# Designing a minibinder against a bacterial cytoskeletal protein

The target is a polymer-forming cytoskeletal family protein from Pseudomonadota, and the sequence shown may be a single domain of it. The binding site lies toward its C-terminal end, on a set of β-strands and their adjoining loops.

Target sequence: MFVRTAKLPMDSLIGSATRLVGDIVFEGGLRIDGHVRGNVTGDTSQPSYLVLSEHASIEGEVRCTYLLVNGEISGPVHVSELLEIQPKARIIGEVYYKVLEMHGGARVMGQLSYLDGADAILHLAVSEA

Starting minibinder, 63 residues: MKRKIKIAKVESDSDPNLLFGVADDGTLLYKYVDEDEWKVFNTENIPLLGSYRIHFDGSEEVQ

The two are predicted to dock like this:
């Protein structure tokens, strides 16, 4: 019944056998099937689209325009347009969103905070500066 | 002291009596339509059985 976020093409992939230690800055679509210890930040000059797969994880801060979470994020999450949290997803940290789609079974261990339109833009701009 | 709560637009395939709103600081709140008090939402105190899409159009506000 709800709109899916899989409309943007994937430009980049972190495969399931990959453990990456370091920060990622990406533009366009990024799918993470592996494990990342570092911050994952989408470029703010255009929409960014991040998909975190069911067995994947991020330990660090996540910032992007659209986020689909099936796996685990341990750290603050800033999503300026649409955050979709699937049944097996786990987020440990504070979550900032504009539109929230949450499916039964999803768990967020931290506060969910709505970003007004202007505040959402400011949150992304601060991470770029 | 009264708080201004922005009422969410909710699209759901589940309980139509569950309302969502946000406080001035953005904190996500919930209540059932027949209750008086808004409470801070977290996934541990409200077991969601379905899917909820929560958004705000900025035109609806409640005391």
């Amino acid at each position: 019944m709800f709109v899916r976020t899989a409309k943007l093409p994937m430009d980049s992939l972190i495969g399931s056998a990959t453990r990456l230690v370091g920060d990622i800055v990406f533009e366009g679509g990024l799918r993470i099937d592996g494990h990342v210890r570092g911050n994952v930040t989408g470029d703010t000059s255009q929409p960014s689209y991040l998909v975190l797969s069911e067995h994947a994880s991020i330990e660090g801060e996540v910032r992007c325009t659209y986020l689909l979470v099936n796996g685990e994020i341990s750290g603050p999450v800033h999503v300026s347009e649409l955050l979709e949290i699937q049944p097996k997803a786990r987020i440990i940290g504070e979550v900032y969103y504009k539109v929230l789609e949450m499916h039964g079974g999803a768990r967020v261990m931290g506060q969910l905070s709505y970003l007004d339109g202007a505040d959402a833009i400011l949150h992304l701009a601060v991470s770029e500066a | 002291m009264k708080r201004k709560i922005k009422i969410a637009k909710v699209e759901s395939d589940s309980d139509p009596n569950l309302l969502f709103g946000v406080a001035d600081d953005g904190t996500l709140l919930y209540k059932y339509v027949d209750e008086d008090e808004w409470k801070v939402f977290n996934t541990e105190n409200i077991p969601l059985l379905g899917s909820y899409r929560i958004h705000f159009d900025g035109s609806e506000e409640v005391q």

The binder's fifth strand pairs backbone to backbone with target Leu100 and Met102, and its fourth strand does the same with target Leu112 and Tyr114. Binder loops add contacts, including a salt bridge from Glu44 to target Arg107.

All structures and binding effects here are computed, and confirming them would take experiments. Each variant is made from the running best and compared with it, and a change is carried forward only if it improves the prediction.

## The paired strands and the surface around target Met102

Y52K puts lysine in the binder's fifth strand, where Tyr52 hydrogen-bonds through its backbone to the backbone of target Met102. The change is predicted to weaken binding, and the variant cannot be placed reliably on the target. Lysine has the same backbone groups, so the loss may come from the missing ring, which could help hold this part of the binder in shape.

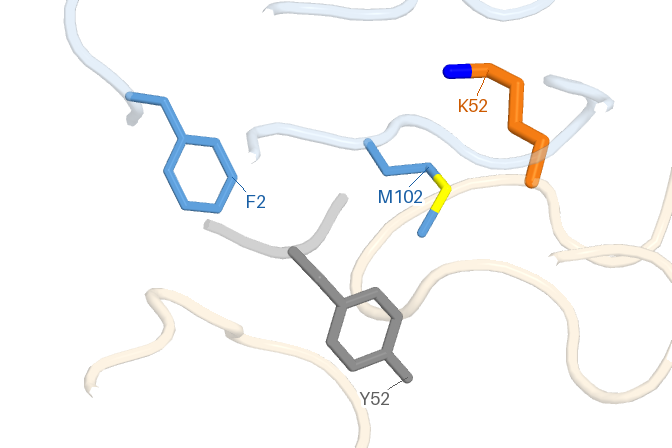
Y52K is laid onto the earlier design's pose, with the old side chain in gray, the new one in orange, and target Phe2 and Met102 in blue. Here and below, any dashes link polar atoms that lie close in one sampled model; only those that persist from model to model count as bonds in the text.

Next door, S51T adds a methyl group to binder Ser51, which touches target Phe2 and His103 and hydrogen-bonds to the latter. This is predicted to be tolerated, with no real gain, so serine stays. Thr51 keeps both interactions with His103 and meets target Glu101 instead of Phe2, while binder Glu11 also loses touch with Phe2. These gains and losses may roughly cancel.

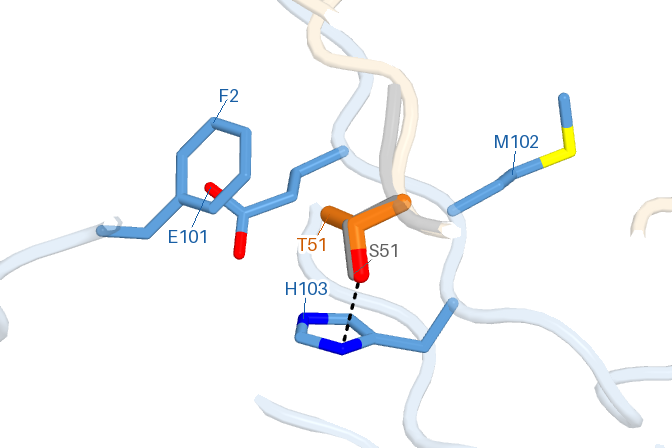
S51T is shown with target Phe2, Glu101, Met102 and His103.

In the fourth strand, L28I swaps binder Leu28 for its isomer. The leucine pairs with the backbone of target Leu112 and also rests against that residue. The swap is computed to be unfavorable, leaving the binding arrangement uncertain. Isoleucine branches at the β-carbon, closer to the backbone than leucine does, and that shape may fit poorly here.

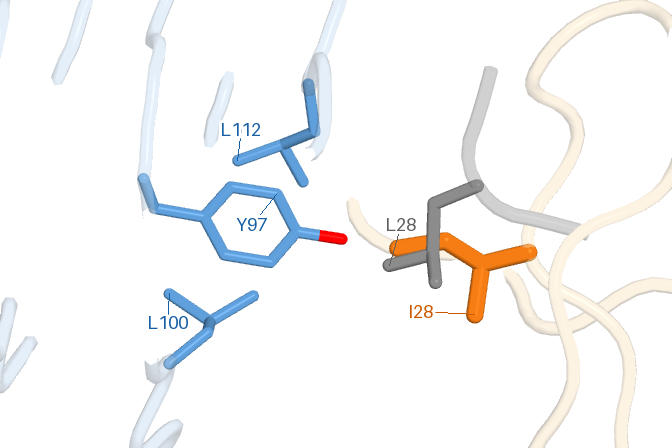
L28I is shown beside target Tyr97, Leu100 and Leu112.

L48Y introduces an aromatic ring into a binder loop, where Leu48 lies against target Met102. The change is expected to hurt. No dependable model of the complex emerges, but a plausible reading is that the larger, more polar tyrosine cannot settle against the methionine as leucine does.

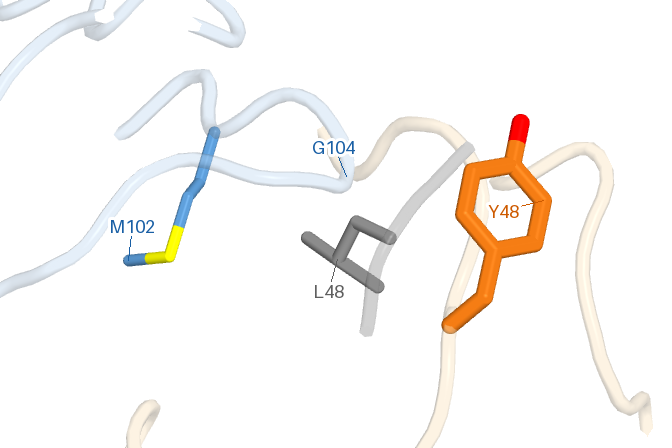
L48Y appears with target Met102 and Gly104.

L28V shortens binder Leu28, the strand partner and packing neighbor of target Leu112. Binding is predicted to weaken sharply, and the binder's position is unresolved. Valine shares isoleucine's β-branch and has less reach, so it may combine awkward bulk near the backbone with poorer hydrophobic contact.

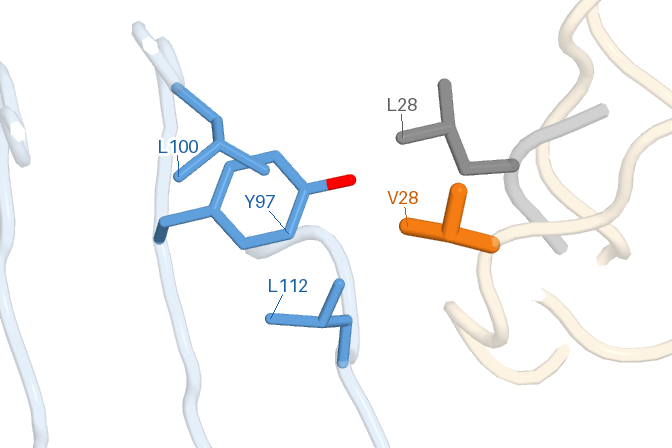
L28V is drawn with target Tyr97, Leu100 and Leu112.

## Binder loop positions 56 and 24

F56N exchanges binder Phe56, a loop residue that leans on target Tyr114, for a small amide. It is predicted to be damaging, and the variant has no well-defined placement. Neighboring aromatic rings can shield a broad surface from water, which asparagine probably cannot match.

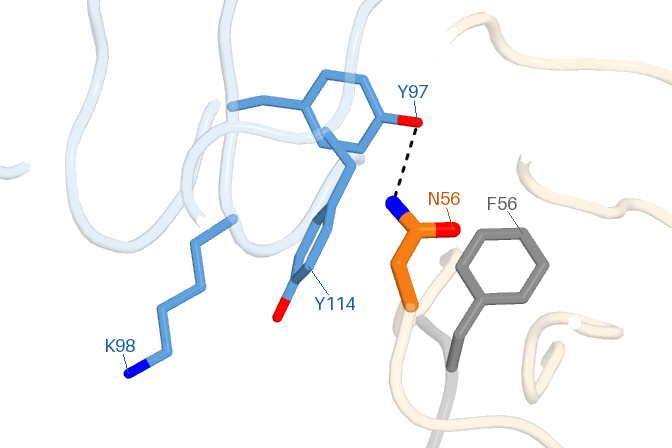
F56N is shown near target Tyr97, Lys98 and Tyr114.

F56Q offers a longer amide in place of the same binder ring beside target Tyr114. The result is computed to be unfavorable, again without a trustworthy bound structure. Since neither amide substitutes for phenylalanine, the position seems to need a large nonpolar surface.

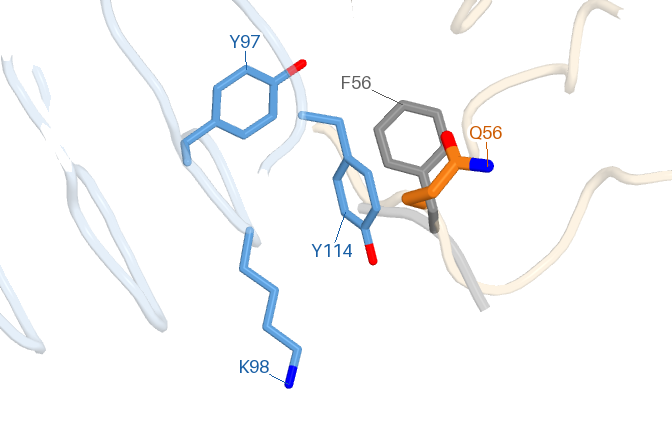
F56Q is shown near target Tyr97, Lys98 and Tyr114.

D24P places proline in a binder loop where Asp24 makes no consistent contact with the target. The change is predicted to be advantageous, and this variant becomes the running best. Pro24 has no lasting target contact either, so the interface does not explain the gain. Proline restricts backbone motion and might steady the turn leading into the fourth strand.

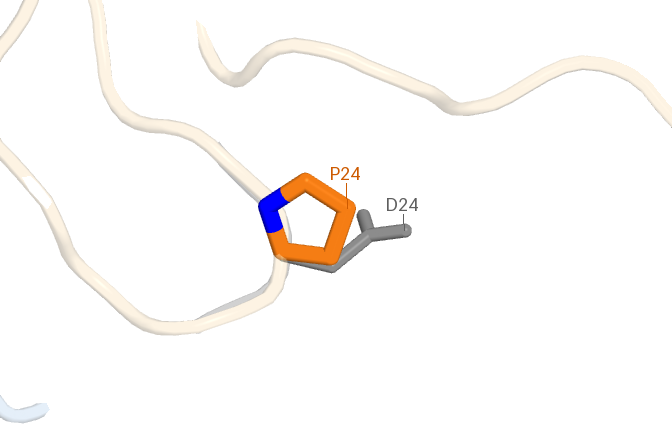
D24P is shown with the old binder laid onto the new pose and no target residue near enough to draw.

## The fifth strand and the loop leading into it

S51M gives a long, flexible side chain to binder position 51, where serine touches and hydrogen-bonds to target His103. It is predicted to strengthen binding and is carried forward with D24P. Met51 gives up the hydrogen bond and lies against target Glu101 and His103. Threonine reaches the same residues without a gain, so methionine's advantage may lie in covering them more fully. Even polar residues offer carbon surfaces for packing.

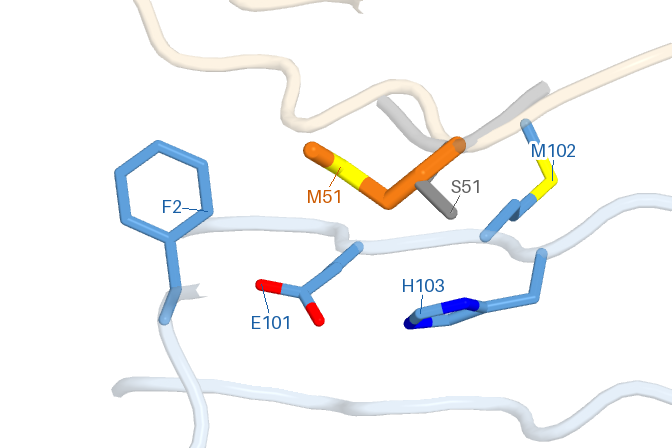
S51M is drawn among target Phe2, Glu101, Met102 and His103.

G50P puts proline just before the fifth strand, where the backbone of binder Gly50 hydrogen-bonds to that of target Gly104. This is expected to hurt badly, and no reliable docked arrangement remains. Proline lacks an amide hydrogen and cannot adopt many conformations open to glycine, and either limitation could disrupt the pairing.

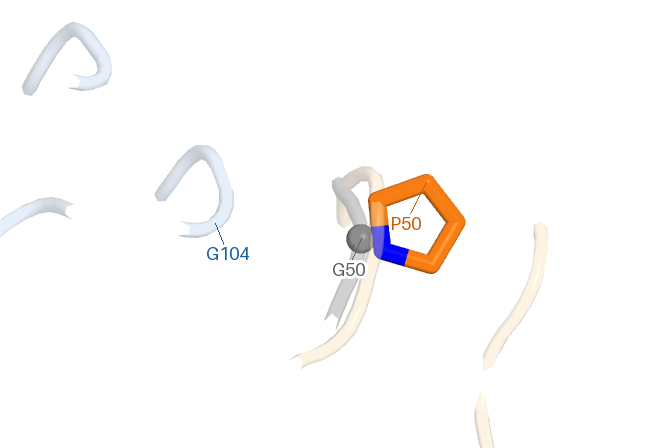
G50P appears beside target Gly104.

Y52I replaces binder Tyr52, the backbone partner of target Met102, with a hydrophobic residue common in strands. The variant is computed to be strongly unfavorable. Ile52 keeps the backbone bond and even adds packing against Met102, so the contacts do not account for the loss. As with lysine, removing the ring may disturb the binder's own structure.

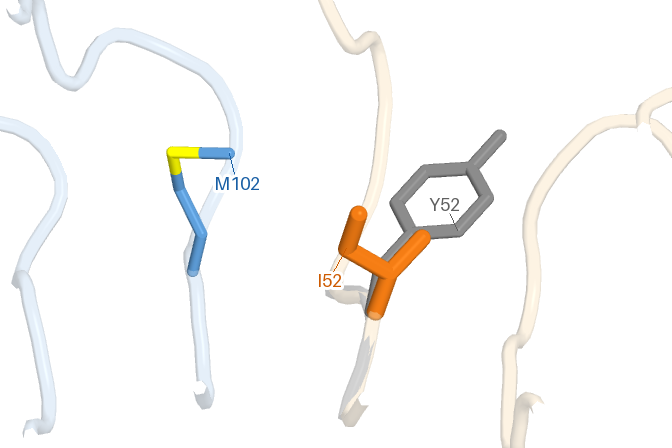
Y52I is shown with target Met102.

I46M alters binder Ile46, a loop residue with no persistent partner on the target. The change is expected to help and joins D24P and S51M in the running best. Met46 likewise makes no regular contact, which leaves the cause open. Its unbranched chain may let the loop settle more comfortably.

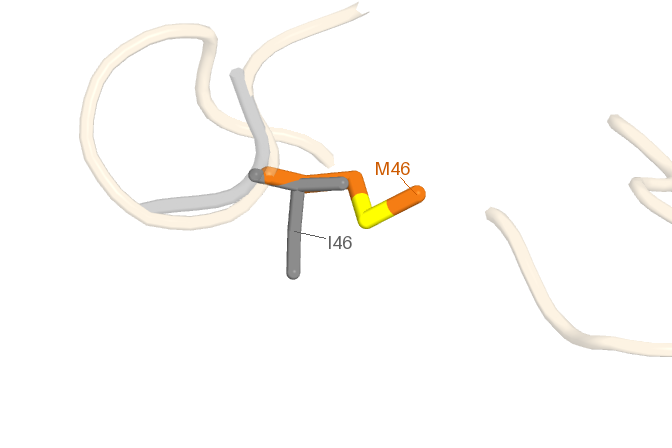
I46M is shown with no target residue within drawing range.

## Side chains facing target Tyr114, Glu101 and Leu112

In the binder's third strand, V22S substitutes a small polar residue for Val22, which sits against target Tyr114. The substitution is computed to be favorable and is kept. Ser22 still touches Tyr114, and binder Lys6 now lies against that tyrosine too. The smaller side chain may make room for the lysine to approach.

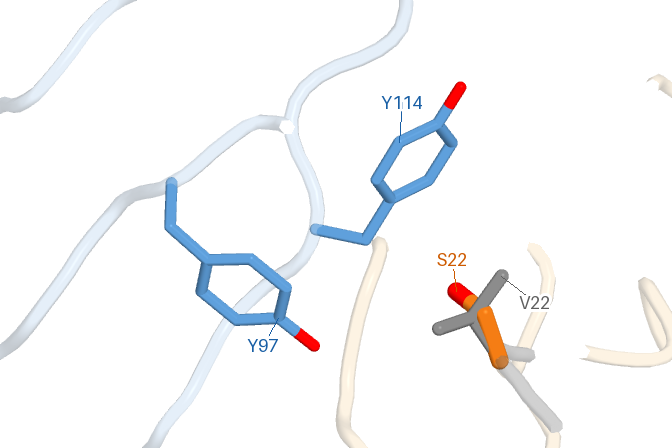
V22S is drawn with target Tyr97 and Tyr114.

R53W brings a bulky ring system to the fifth strand. In the running best, binder Arg53 lies alongside target Glu101 and forms a salt bridge with it. The change is predicted to be highly damaging. Trp53 touches target Leu82, Val99 and Glu101, but the salt bridge is gone. The wider nonpolar contact apparently cannot make up for leaving the glutamate without this positive partner.

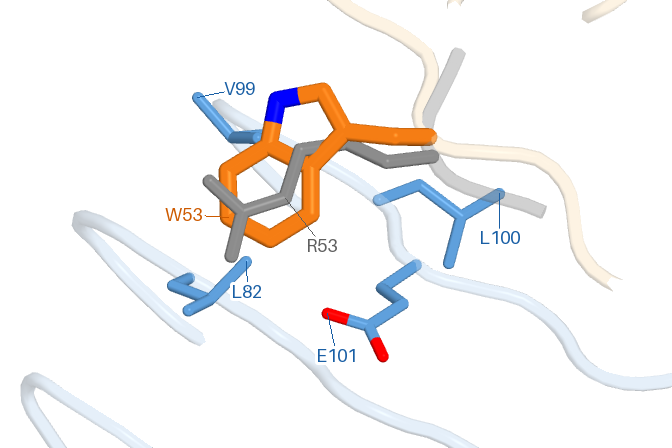
R53W appears with target Leu82, Val99, Leu100 and Glu101.

L28I is now made in the updated running best, where binder Leu28 still pairs with and presses against target Leu112. It is predicted to weaken binding greatly. Ile28 preserves both interactions, but binder Thr43 no longer packs against target Val108. This suggests that a β-branch at position 28 can shift other parts of the interface.

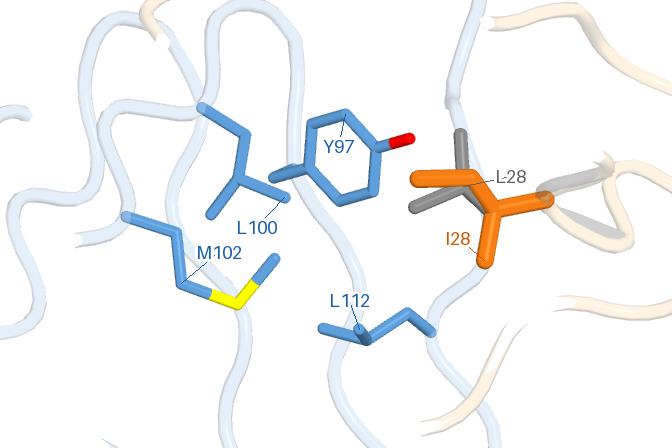
L28I is shown among target Tyr97, Leu100, Met102 and Leu112.

L28A trims the same binder leucine, opposite target Leu112, to a methyl group. The change is expected to hurt, though less than isoleucine does in this background. Ala28 retains the backbone bond and contact with Leu112, while packing is lost between binder Thr27 and target Gln111 and between binder Thr43 and target Val108. Lost volume seems costly here, and branching near the backbone perhaps more so.

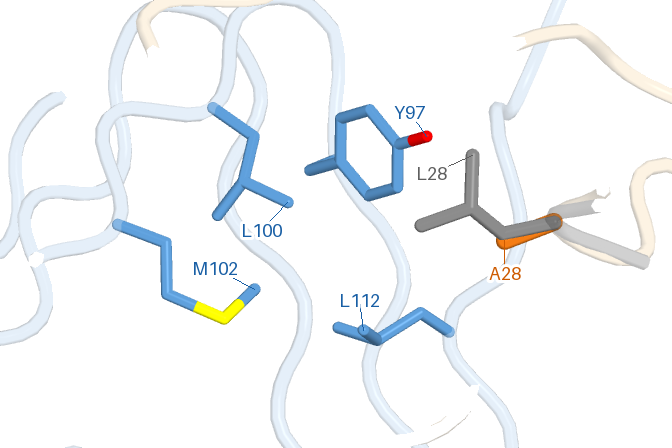
L28A is shown among target Tyr97, Leu100, Met102 and Leu112.

## Along the target strand from Val99 to Met102

I54G removes the side chain of binder Ile54, which nestles against target Leu100 and hydrogen-bonds with it backbone to backbone. The effect is computed to be very unfavorable. Gly54 keeps the hydrogen bonding but loses the packing. Strand pairing probably needs hydrophobic support here, and glycine's flexibility may also loosen the strand.

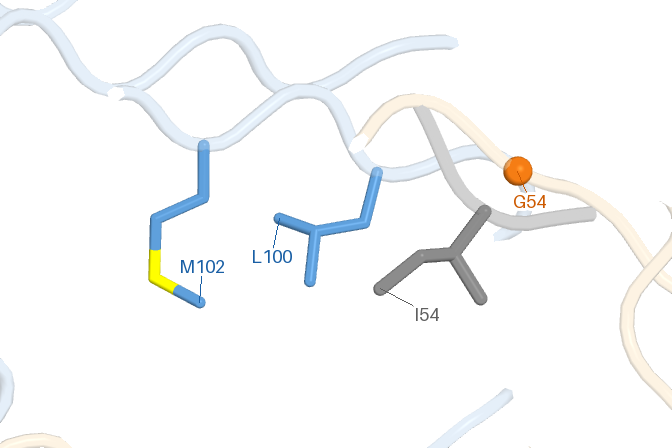
I54G is drawn beside target Leu100 and Met102.

H55D introduces a negative charge where binder His55 rests on target Val99. Binding is predicted to weaken. Asp55 still touches Val99, but binder Lys6 loses its contact with target Tyr114. A carboxylate is likely a poor neighbor for valine, and it might also draw the lysine out of position.

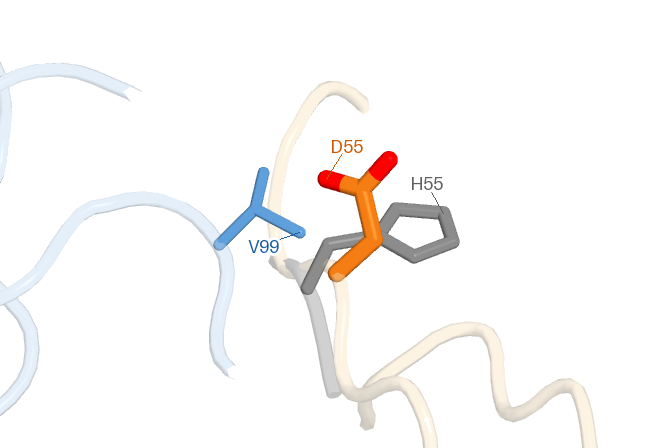
H55D appears next to target Val99.

Y52I is applied to the running best that now includes I46M and V22S, with binder Tyr52 still bonded to the backbone of target Met102. It is predicted to be damaging. Ile52 maintains that pairing, and binder Ile54 gains a contact with target Tyr97, so the contacts again leave the loss unexplained. A structural role for the tyrosine remains a reasonable guess.

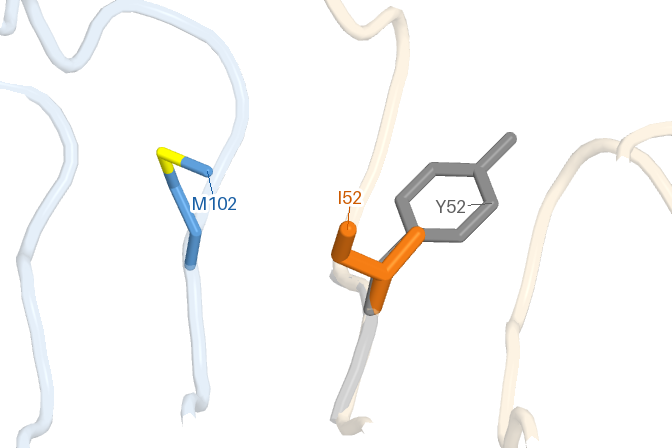
Y52I is drawn next to target Met102.

## The interface as a whole

The best design overall carries V22S, D24P, I46M and S51M. Together these changes are predicted to strengthen binding greatly over the starting design, and the interface is modelled with confidence.

Final sequence: MKRKIKIAKVESDSDPNLLFGSAPDGTLLYKYVDEDEWKVFNTENMPLLGMYRIHFDGSEEVQ

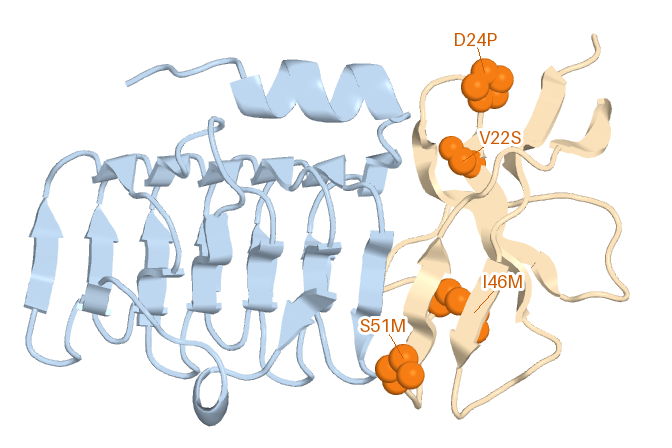
The final complex is shown with the target in pale blue, the binder in pale orange, and side chains that differ from the start as orange spheres.

The predictions favor a binder that pairs with both target segments through its backbone. Binder Gly26 and Leu28 meet target Tyr114 and Leu112, while binder Gly50, Tyr52 and Ile54 meet target Gly104, Met102 and Leu100. Hydrophobic side chains support this pairing, with binder Leu28 on target Leu112, Leu48 on Met102, Ile54 on Leu100 and Phe56 on Tyr114. Binder Phe41, Thr43 and Glu44 also contact the target, though no variant tests them.

Along the binder's fifth strand, the predictions prefer methionine at 51, tyrosine at 52, a positive arginine at 53 facing target Glu101, and histidine over aspartate at 55. They also favor a small serine at 22 beside target Tyr114, along with proline at 24 and methionine at 46, neither of which consistently touches the target.

They disfavor β-branched or very small residues at binder position 28, tyrosine at 48, proline at 50, lysine or isoleucine at 52, glycine at 54 and polar amides at 56, as well as trading the salt bridge at 53 for aromatic bulk.